# Nanobody designs against a DUF7572 domain-containing protein

A tryptophan in a loop is the most distinctive residue of this site on a DUF7572 domain-containing protein from unclassified Caudoviricetes. Around it lie hydrophobic strand residues, an arginine-bearing loop and several acidic side chains. The binder is a 123-residue nanobody.

Target sequence, possibly a single domain of the protein: MTIDIAPQARTKIATLVKRDLDGFRGEAHLYHVTDGVHEGYVVVSGVVAFDTGPETYIFPADEHGNVVSWGELAGSFKGDIDHERALRDAGFTISLGELRAA

Starting nanobody: QVQLQESGGGLVQAGSSLRLACAATGSISYLARIGWYRQAPGKQRGMVAIISSSGNTKYADSVKGRFTISRDNAKNTVYLQMNSLKPEDTATYYCHALSFESLLGSGDDPDYWGQGTQVTVSS

Structure prediction before any mutation:
Amino acid sequence: MTIDIAPQARTKIATLVKRDLDGFRGEAHLYHVTDGVHEGYVVVSGVVAFDTGPETYIFPADEHGNVVSWGELAGSFKGDIDHERALRDAGFTISLGELRAA
Amino acid sequence: QVQLQESGGGLVQAGSSLRLACAATGSISYLARIGWYRQAPGKQRGMVAIISSSGNTKYADSVKGRFTISRDNAKNTVYLQMNSLKPEDTATYYCHALSFESLLGSGDDPDYWGQGTQVTVSS
């Protein structure tokens, strides 16, 4: 069980690794994610779907941006393309990481 | 890779109900959309109802309030409950699926279609 109000126990951090991944139709970005104990990667993908308009999805990924399971994760939502909102809705704090601003 | 099998069609009188089922190979949680289209003779195939992986639904105006789409992830099956059927609902009903990989990836992965099940509603 995770106690999310205990600061030293579980702070979930997402750090941008790479923008605009190849192999996706929409705007897909790779994030490193950690809760201080476990770590991994997610792809956050925004697309304008033909039937419902803009949507944002989170999927588990490897360090190269390949989706490892096409089962969407918590934080995915409909109605907009907003990568950081999806991560915040999944409970992450967003860090700038090592990428330089364009 | 996804195969879809429809069942539940038939001949019924106006006002009756039917429930269509679409069983999928593989997990339906990997499908961004799964739903039902229908085609009557001389018409183009049109959307009837769609359910997304998160349970969001969309219906054609002509069926709102009468049809309900639902999903059972444990059985890898999507259902269309059709109430208050009318002769104009007569059509071949096709299950259709779009995976997240097809929606979001840049490859040429196709949509998936079932073979169709006939629904005929008599006066």

Every structure and binding effect described here is computed, not measured. Residues are numbered sequentially along each chain, not by an antibody scheme. Each design is made from, and compared with, the best one so far, called the parent sequence. Replacements are always in the nanobody, and target residues are identified as such.

## S29Y + L103M + L104Y

S29Y + L103M + L104Y is less likely to bind than the starting nanobody, by the model. In the parent, L104 of CDR3 rests against target V47, Y57, F59 and W70, whereas L103 and the CDR1 residue S29 make only glancing contact. The variant has no reliable pose. Tyrosine may be too large for the space at 104, although the replacements cannot be separated.

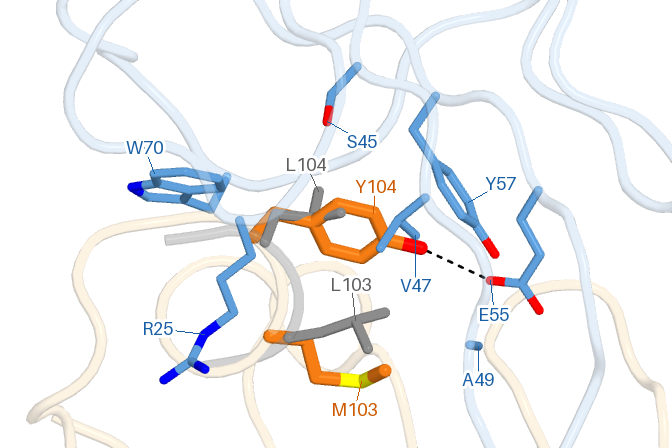
L104Y and L103M near target R25, V47, Y57 and W70, with old side chains in gray, new ones in orange and target residues in blue. These views use one predicted model apiece and draw its polar contacts as dashes; the discussion ignores those that don't recur across predictions.

## I50S + L98F + S106G

With I50S + L98F + S106G, predicted binding becomes less likely. I50 in CDR2 only grazes target D51, and L98 has no steady partner, but S106 lies against target G23 and shares a backbone hydrogen bond with it. The model cannot place the variant with confidence. Glycine could retain that bond but may make CDR3 too flexible.

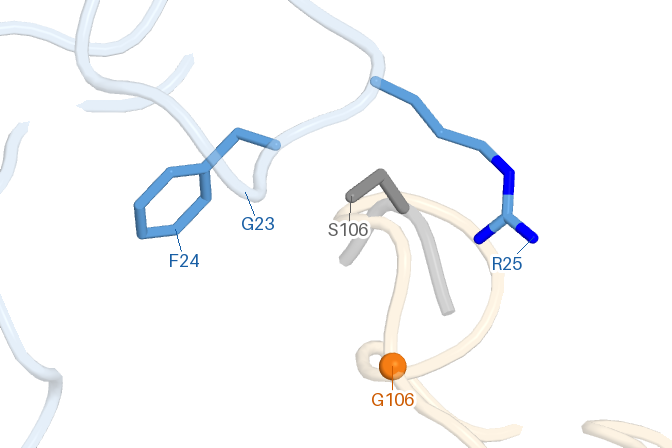
S106G beside target G23, F24 and R25, laid onto the parent's pose.

## S102R + L104Y + S106F

The design S102R + L104Y + S106F is less likely to bind, by the model. All these CDR3 positions originally hydrogen-bond through their backbones, S102 and L104 to target R25 and S106 to target G23. No dependable pose remains. Larger side chains may crowd this close approach, and R102 would bring a positive charge toward the target's arginine.

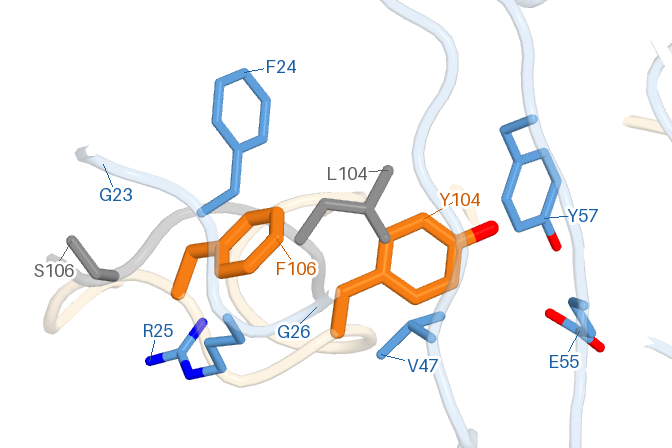
L104Y and S106F near target G23, R25, V47 and Y57, laid onto the parent's pose.

## S29Y + R33N + S53K

S29Y + R33N + S53K lowers the modelled likelihood of binding. R33 in CDR1 forms salt bridges with target D51 and E55 and hydrogen bonds with target T52 and Y57, while S53 bonds to target E72. The variant's placement is uncertain. A short, neutral asparagine cannot supply the salt bridges, which is a plausible cause.

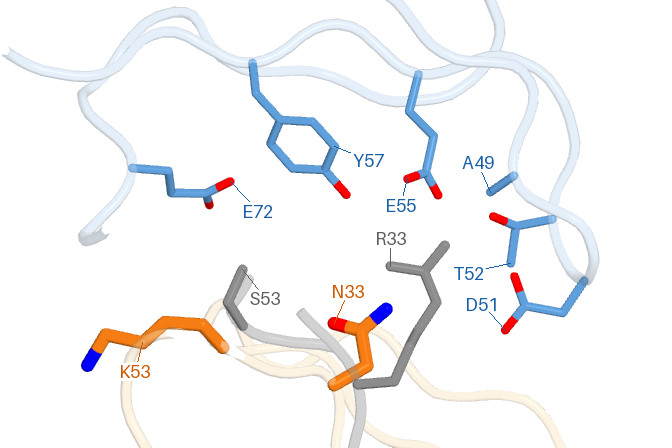
R33N and S53K near target D51, E55 and E72, laid onto the parent's pose.

## Y30S + E101L

For Y30S + E101L, the model finds binding less likely. Y30 in CDR1 and E101 in CDR3 both lean on target W70, and Y30 also touches target G71. Changing them together leaves no trustworthy pose, perhaps because the tryptophan's surroundings are disturbed at both positions at once.

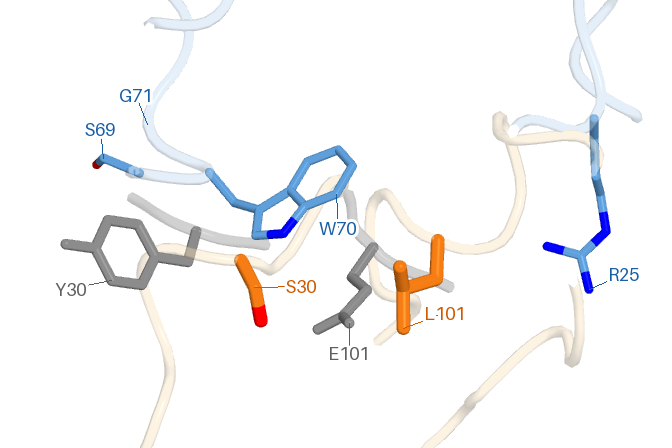
Y30S and E101L around target W70 and G71, laid onto the parent's pose.

## S29K + S52K

S29K + S52K is predicted to be less likely to bind. Both serines are peripheral, S29 skimming target W70 and G71 and S52 skimming target K78. The model settles on no clear pose. Repulsion between K52 and the target's lysine is possible, but such light contacts explain little.

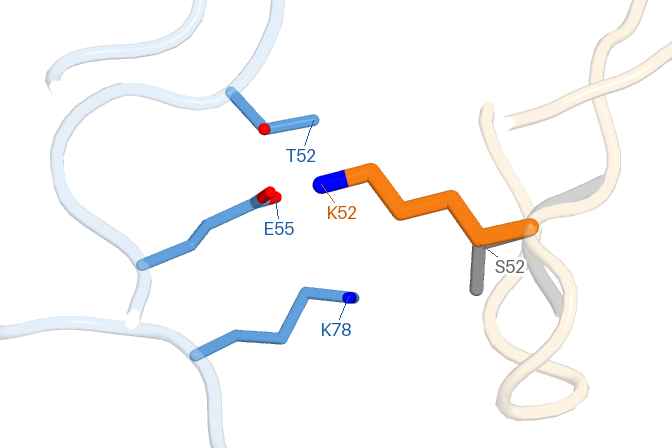
S52K near target T52, E55 and K78, laid onto the parent's pose.

## L104V + G105L

L104V + G105L is far more likely to bind, by the model, and becomes the parent sequence. The shorter V104 gives up target Y57, keeps V47, F59 and W70, and adds F24 and S45. L105 puts a hydrophobic side chain against target F24 and W70, where glycine had none to offer. Both positions retain their backbone bonds to target R25, and neighboring L103 now packs against target V47. The pair appears to fit the aromatic surface better, though neither replacement is tested alone.

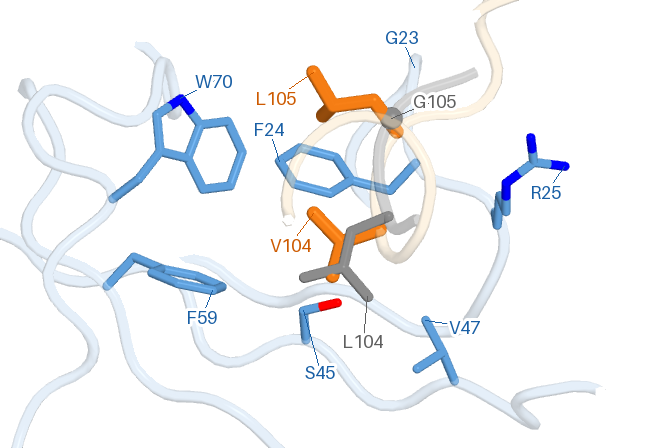
L104V and G105L among target F24, R25, V47, F59 and W70.

## Y30W + E101Y + S106Y

Relative to the new parent, Y30W + E101Y + S106Y is less likely to bind in the model. W30 still lies against target W70, but Y101 loses the glutamate's contact with it. Y106 keeps the backbone bond to target G23 and spreads over target F24 and R25. CDR2 gains contact with target F77, while V104 leaves target S45. The added aromatic contacts apparently do not offset the losses.

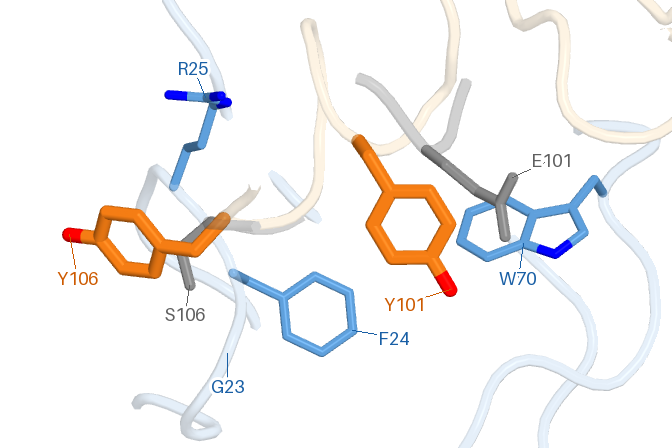
S106Y and E101Y near target G23, F24, R25 and W70.

## I50Y + L105E + S106F

I50Y + L105E + S106F makes predicted binding far less likely, and no convincing pose is found. L105E puts a carboxylate where leucine covered target F24 and W70, probably a poor match for those rings. Added bulk at 50, near target T52, or at 106, beside target G23, may also contribute.

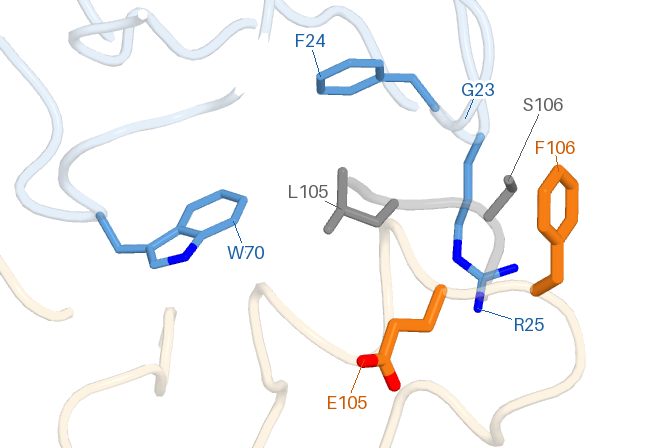
S106F and L105E near target G23, F24 and W70, laid onto the parent's pose.

## F100I + L103Y

By the model, F100I + L103Y is less likely to bind. In CDR3, I100 keeps target F59 and W70 but no longer reaches target Y57 or E72. Y103 retains the leucine's packing and adds hydrogen bonds to target R25 and A49, and CDR2 forms new bonds to target E72. However, Y30 leaves target W70, and R33 loses target T52 and E55, suggesting that the gains come at the expense of CDR1.

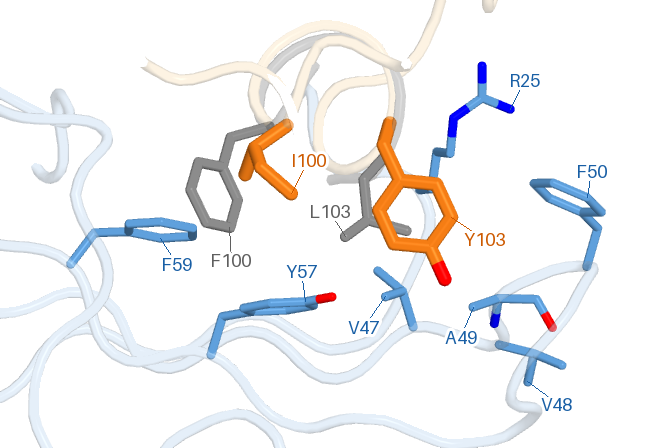
L103Y and F100I near target R25, V47, A49, Y57 and F59.

## Y30G + D109N

Y30G + D109N is about as likely to bind as the parent sequence, by the model, and is not carried forward. G30 scarcely reaches target W70, and N109 loses the aspartate's faint contact with target R25. In this background, the ring at position 30 seems dispensable.

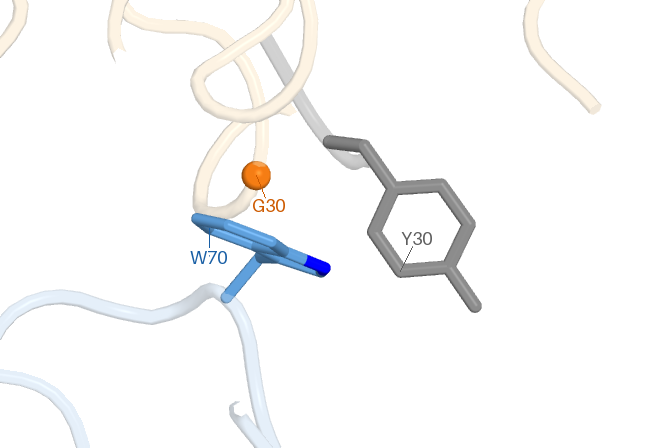
Y30G beside target W70.

## S53R + F100Q + S106F

With S53R + F100Q + S106F, the modelled chance of binding falls sharply, and the pose becomes unreliable. Polar glutamine replaces the ring that lies against target Y57, F59, W70 and E72, plausibly weakening the hydrophobic center. Arginine near target E72 does not rescue the design. S106F, beside target G23, remains another suspect, since every design containing it lacks a dependable pose.

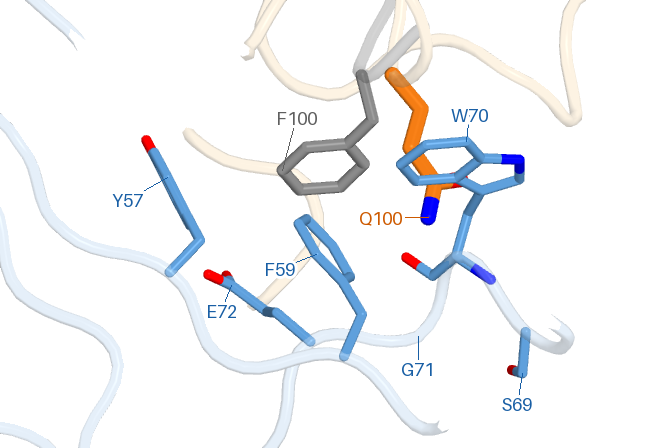
F100Q near target Y57, F59, W70 and E72, laid onto the parent's pose.

## R33H + N56R + F100Y

R33H + N56R + F100Y is less likely to bind, according to the model. Y100 preserves the ring's packing and adds a hydrogen bond to target E72. H33 touches target T52 and bonds to target E55, but the arginine's salt bridges are gone. In CDR2, R56 lies against the similarly charged target K78. Poorer charge pairing may outweigh the new bond.

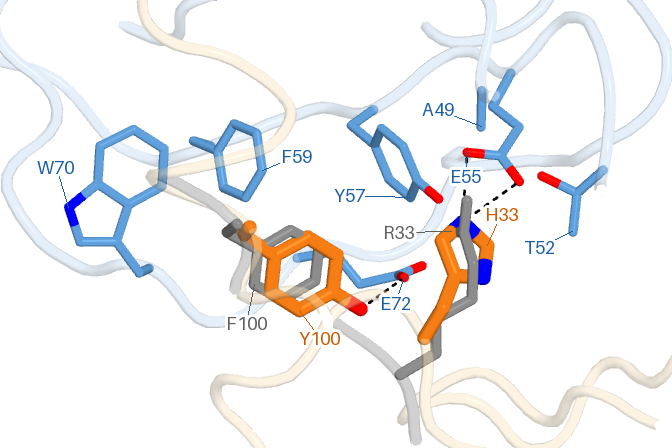
F100Y and R33H near target T52, E55, Y57, W70 and E72.

## R33S + E101Y

For R33S + E101Y, binding is predicted to be far less likely, with no credible pose. Serine has neither the reach nor the charge to pair with target D51 and E55, and tyrosine replaces the glutamate resting on target W70. An earlier design with E101Y kept a pose, so suspicion falls mainly on the loss of R33.

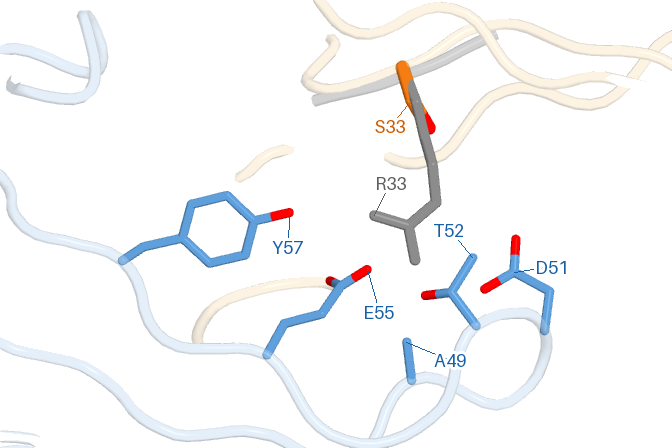
R33S near target D51, T52 and E55, laid onto the parent's pose.

## Y30S + S52Q + S106D

Y30S + S52Q + S106D is more likely to bind, by the model, and is adopted as the parent sequence. Q52 reaches from CDR2 to hydrogen-bond with target E55, which serine did not do. D106 keeps the backbone bond to target G23 and packs against target G23 and R25, where a negative charge should suit the arginine. S30 only brushes target W70, consistent with the earlier tolerance of glycine. The credit cannot be assigned to a single replacement.

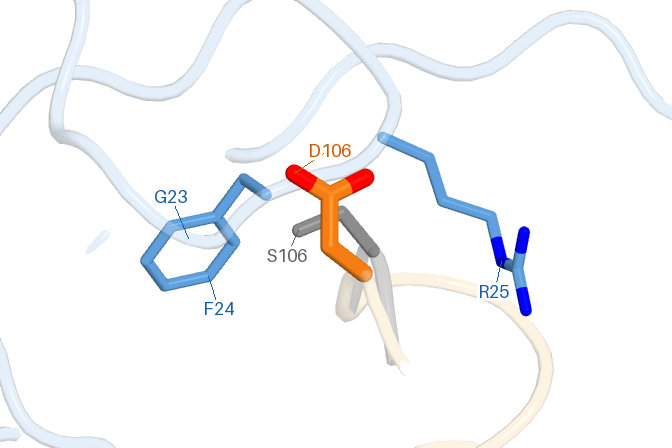
S106D beside target G23, F24 and R25.

## S30D + S53T + E101D

S30D + S53T + E101D is far less likely to bind in the model. D30 and D101 contact target W70 much as their predecessors do, T53 drops the serine's hydrogen bond to target E72, and V104 leaves target V47. Extra negative charge near an acidic part of the target may be unfavorable, but these modest changes do not explain so large a decline.

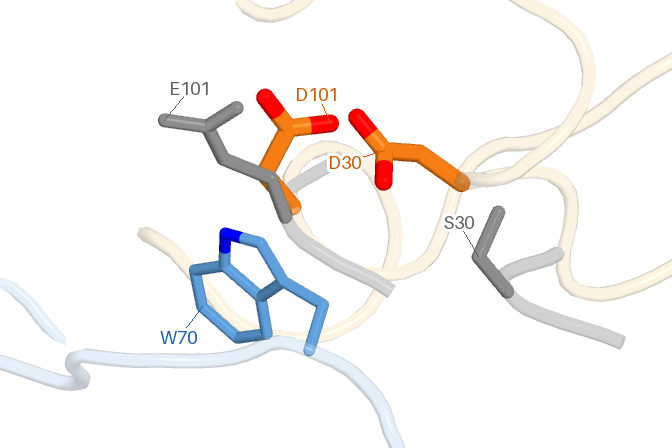
E101D and S30D beside target W70.

## S102G + V104F + L105F

After S102G + V104F + L105F, predicted binding is far less likely and no pose is well supported. V104 sits among target F24, V47, F59 and W70, with L105 alongside. As with tyrosine earlier, a ring at 104 may overfill the space. Glycine at 102 could also loosen the backbone that bonds to target R25.

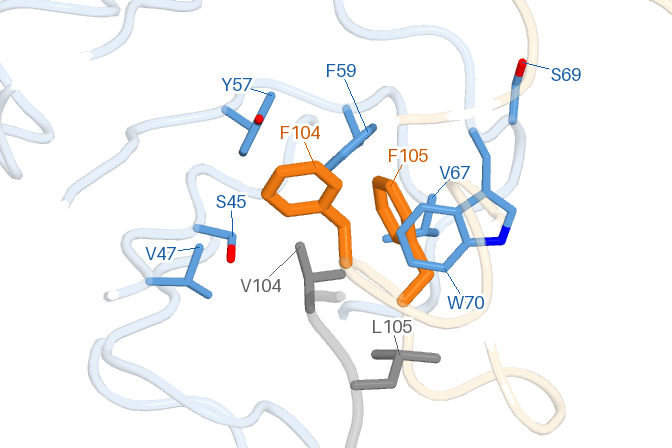
V104F and L105F near target V47, F59, V67 and W70, laid onto the parent's pose.

## S53A + L105Y + D106E

S53A + L105Y + D106E raises the modelled likelihood of binding and becomes the parent sequence. Y105 keeps the contacts with target F24, R25 and W70, and also packs against target V67 and hydrogen-bonds to its backbone. The longer E106 extends its packing to target F24. These gains seem to outweigh the loss of target E72 contacts from positions 53 and 100, and of target V47 and F59 contacts from V104.

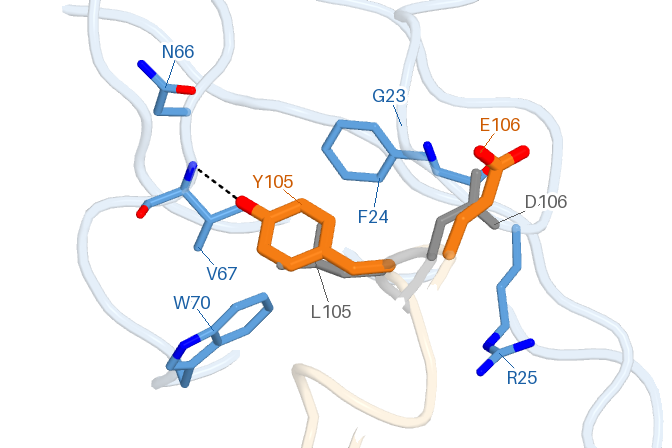
L105Y and D106E near target F24, R25, V67 and W70.

## K58N + F100K + E106S

K58N + F100K + E106S is far less likely to bind, by the model. K100 gains a salt bridge with target E72 and a bond to the backbone of target W70, but loses target Y57. In CDR2, N58 forfeits the lysine's bond to the backbone of target D51, and R33 and I50 stop packing on that residue. S106 no longer covers target F24 and R25. The new salt bridge appears to be poor compensation for these scattered losses.

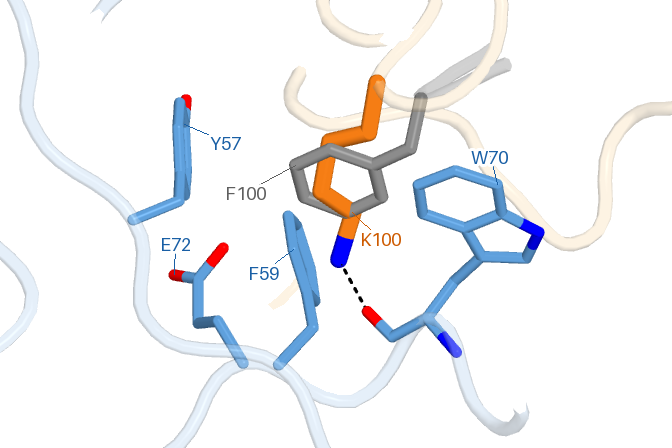
F100K among target Y57, F59, W70 and E72.

## What the predictions favor

The best design carries Y30S + S52Q + S53A + L104V + G105Y + S106E. It has a confidently predicted interface and is far more likely to bind than the starting nanobody, by the model.

Final nanobody: QVQLQESGGGLVQAGSSLRLACAATGSISSLARIGWYRQAPGKQRGMVAIIQASGNTKYADSVKGRFTISRDNAKNTVYLQMNSLKPEDTATYYCHALSFESLVYEGDDPDYWGQGTQVTVSS

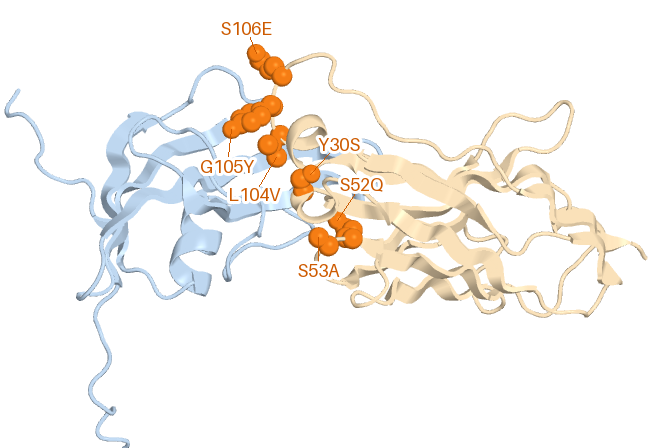
The whole final complex, with the target in pale blue, the nanobody in pale orange and side chains that differ from the start as orange spheres.

The predictions favor a CDR3 that covers the hydrophobic surface around target W70 while its backbone, at 102 and 104 to 107, hydrogen-bonds to target R25 and G23. Phenylalanine at 100 meets target Y57, F59 and W70, glutamate at 101 rests on target W70, and leucine at 103 covers target V47, A49 and Y57. Position 104 appears to suit compact valine, whereas 105 accepts leucine or a tyrosine that reaches target V67. An acidic residue at 106 fits beside target R25.

At the acidic patch, the model favors R33 paired with target D51 and E55, supported by hydrogen bonds from Q52 and K58. Positions 30 and 53 can be small.

Designs fare worse with a ring at 104 or 106, a polar or charged residue in place of F100, glutamate at 105, or any tested substitute for R33. Because replacements are always tested in combination, these preferences are inferences about the predicted complex.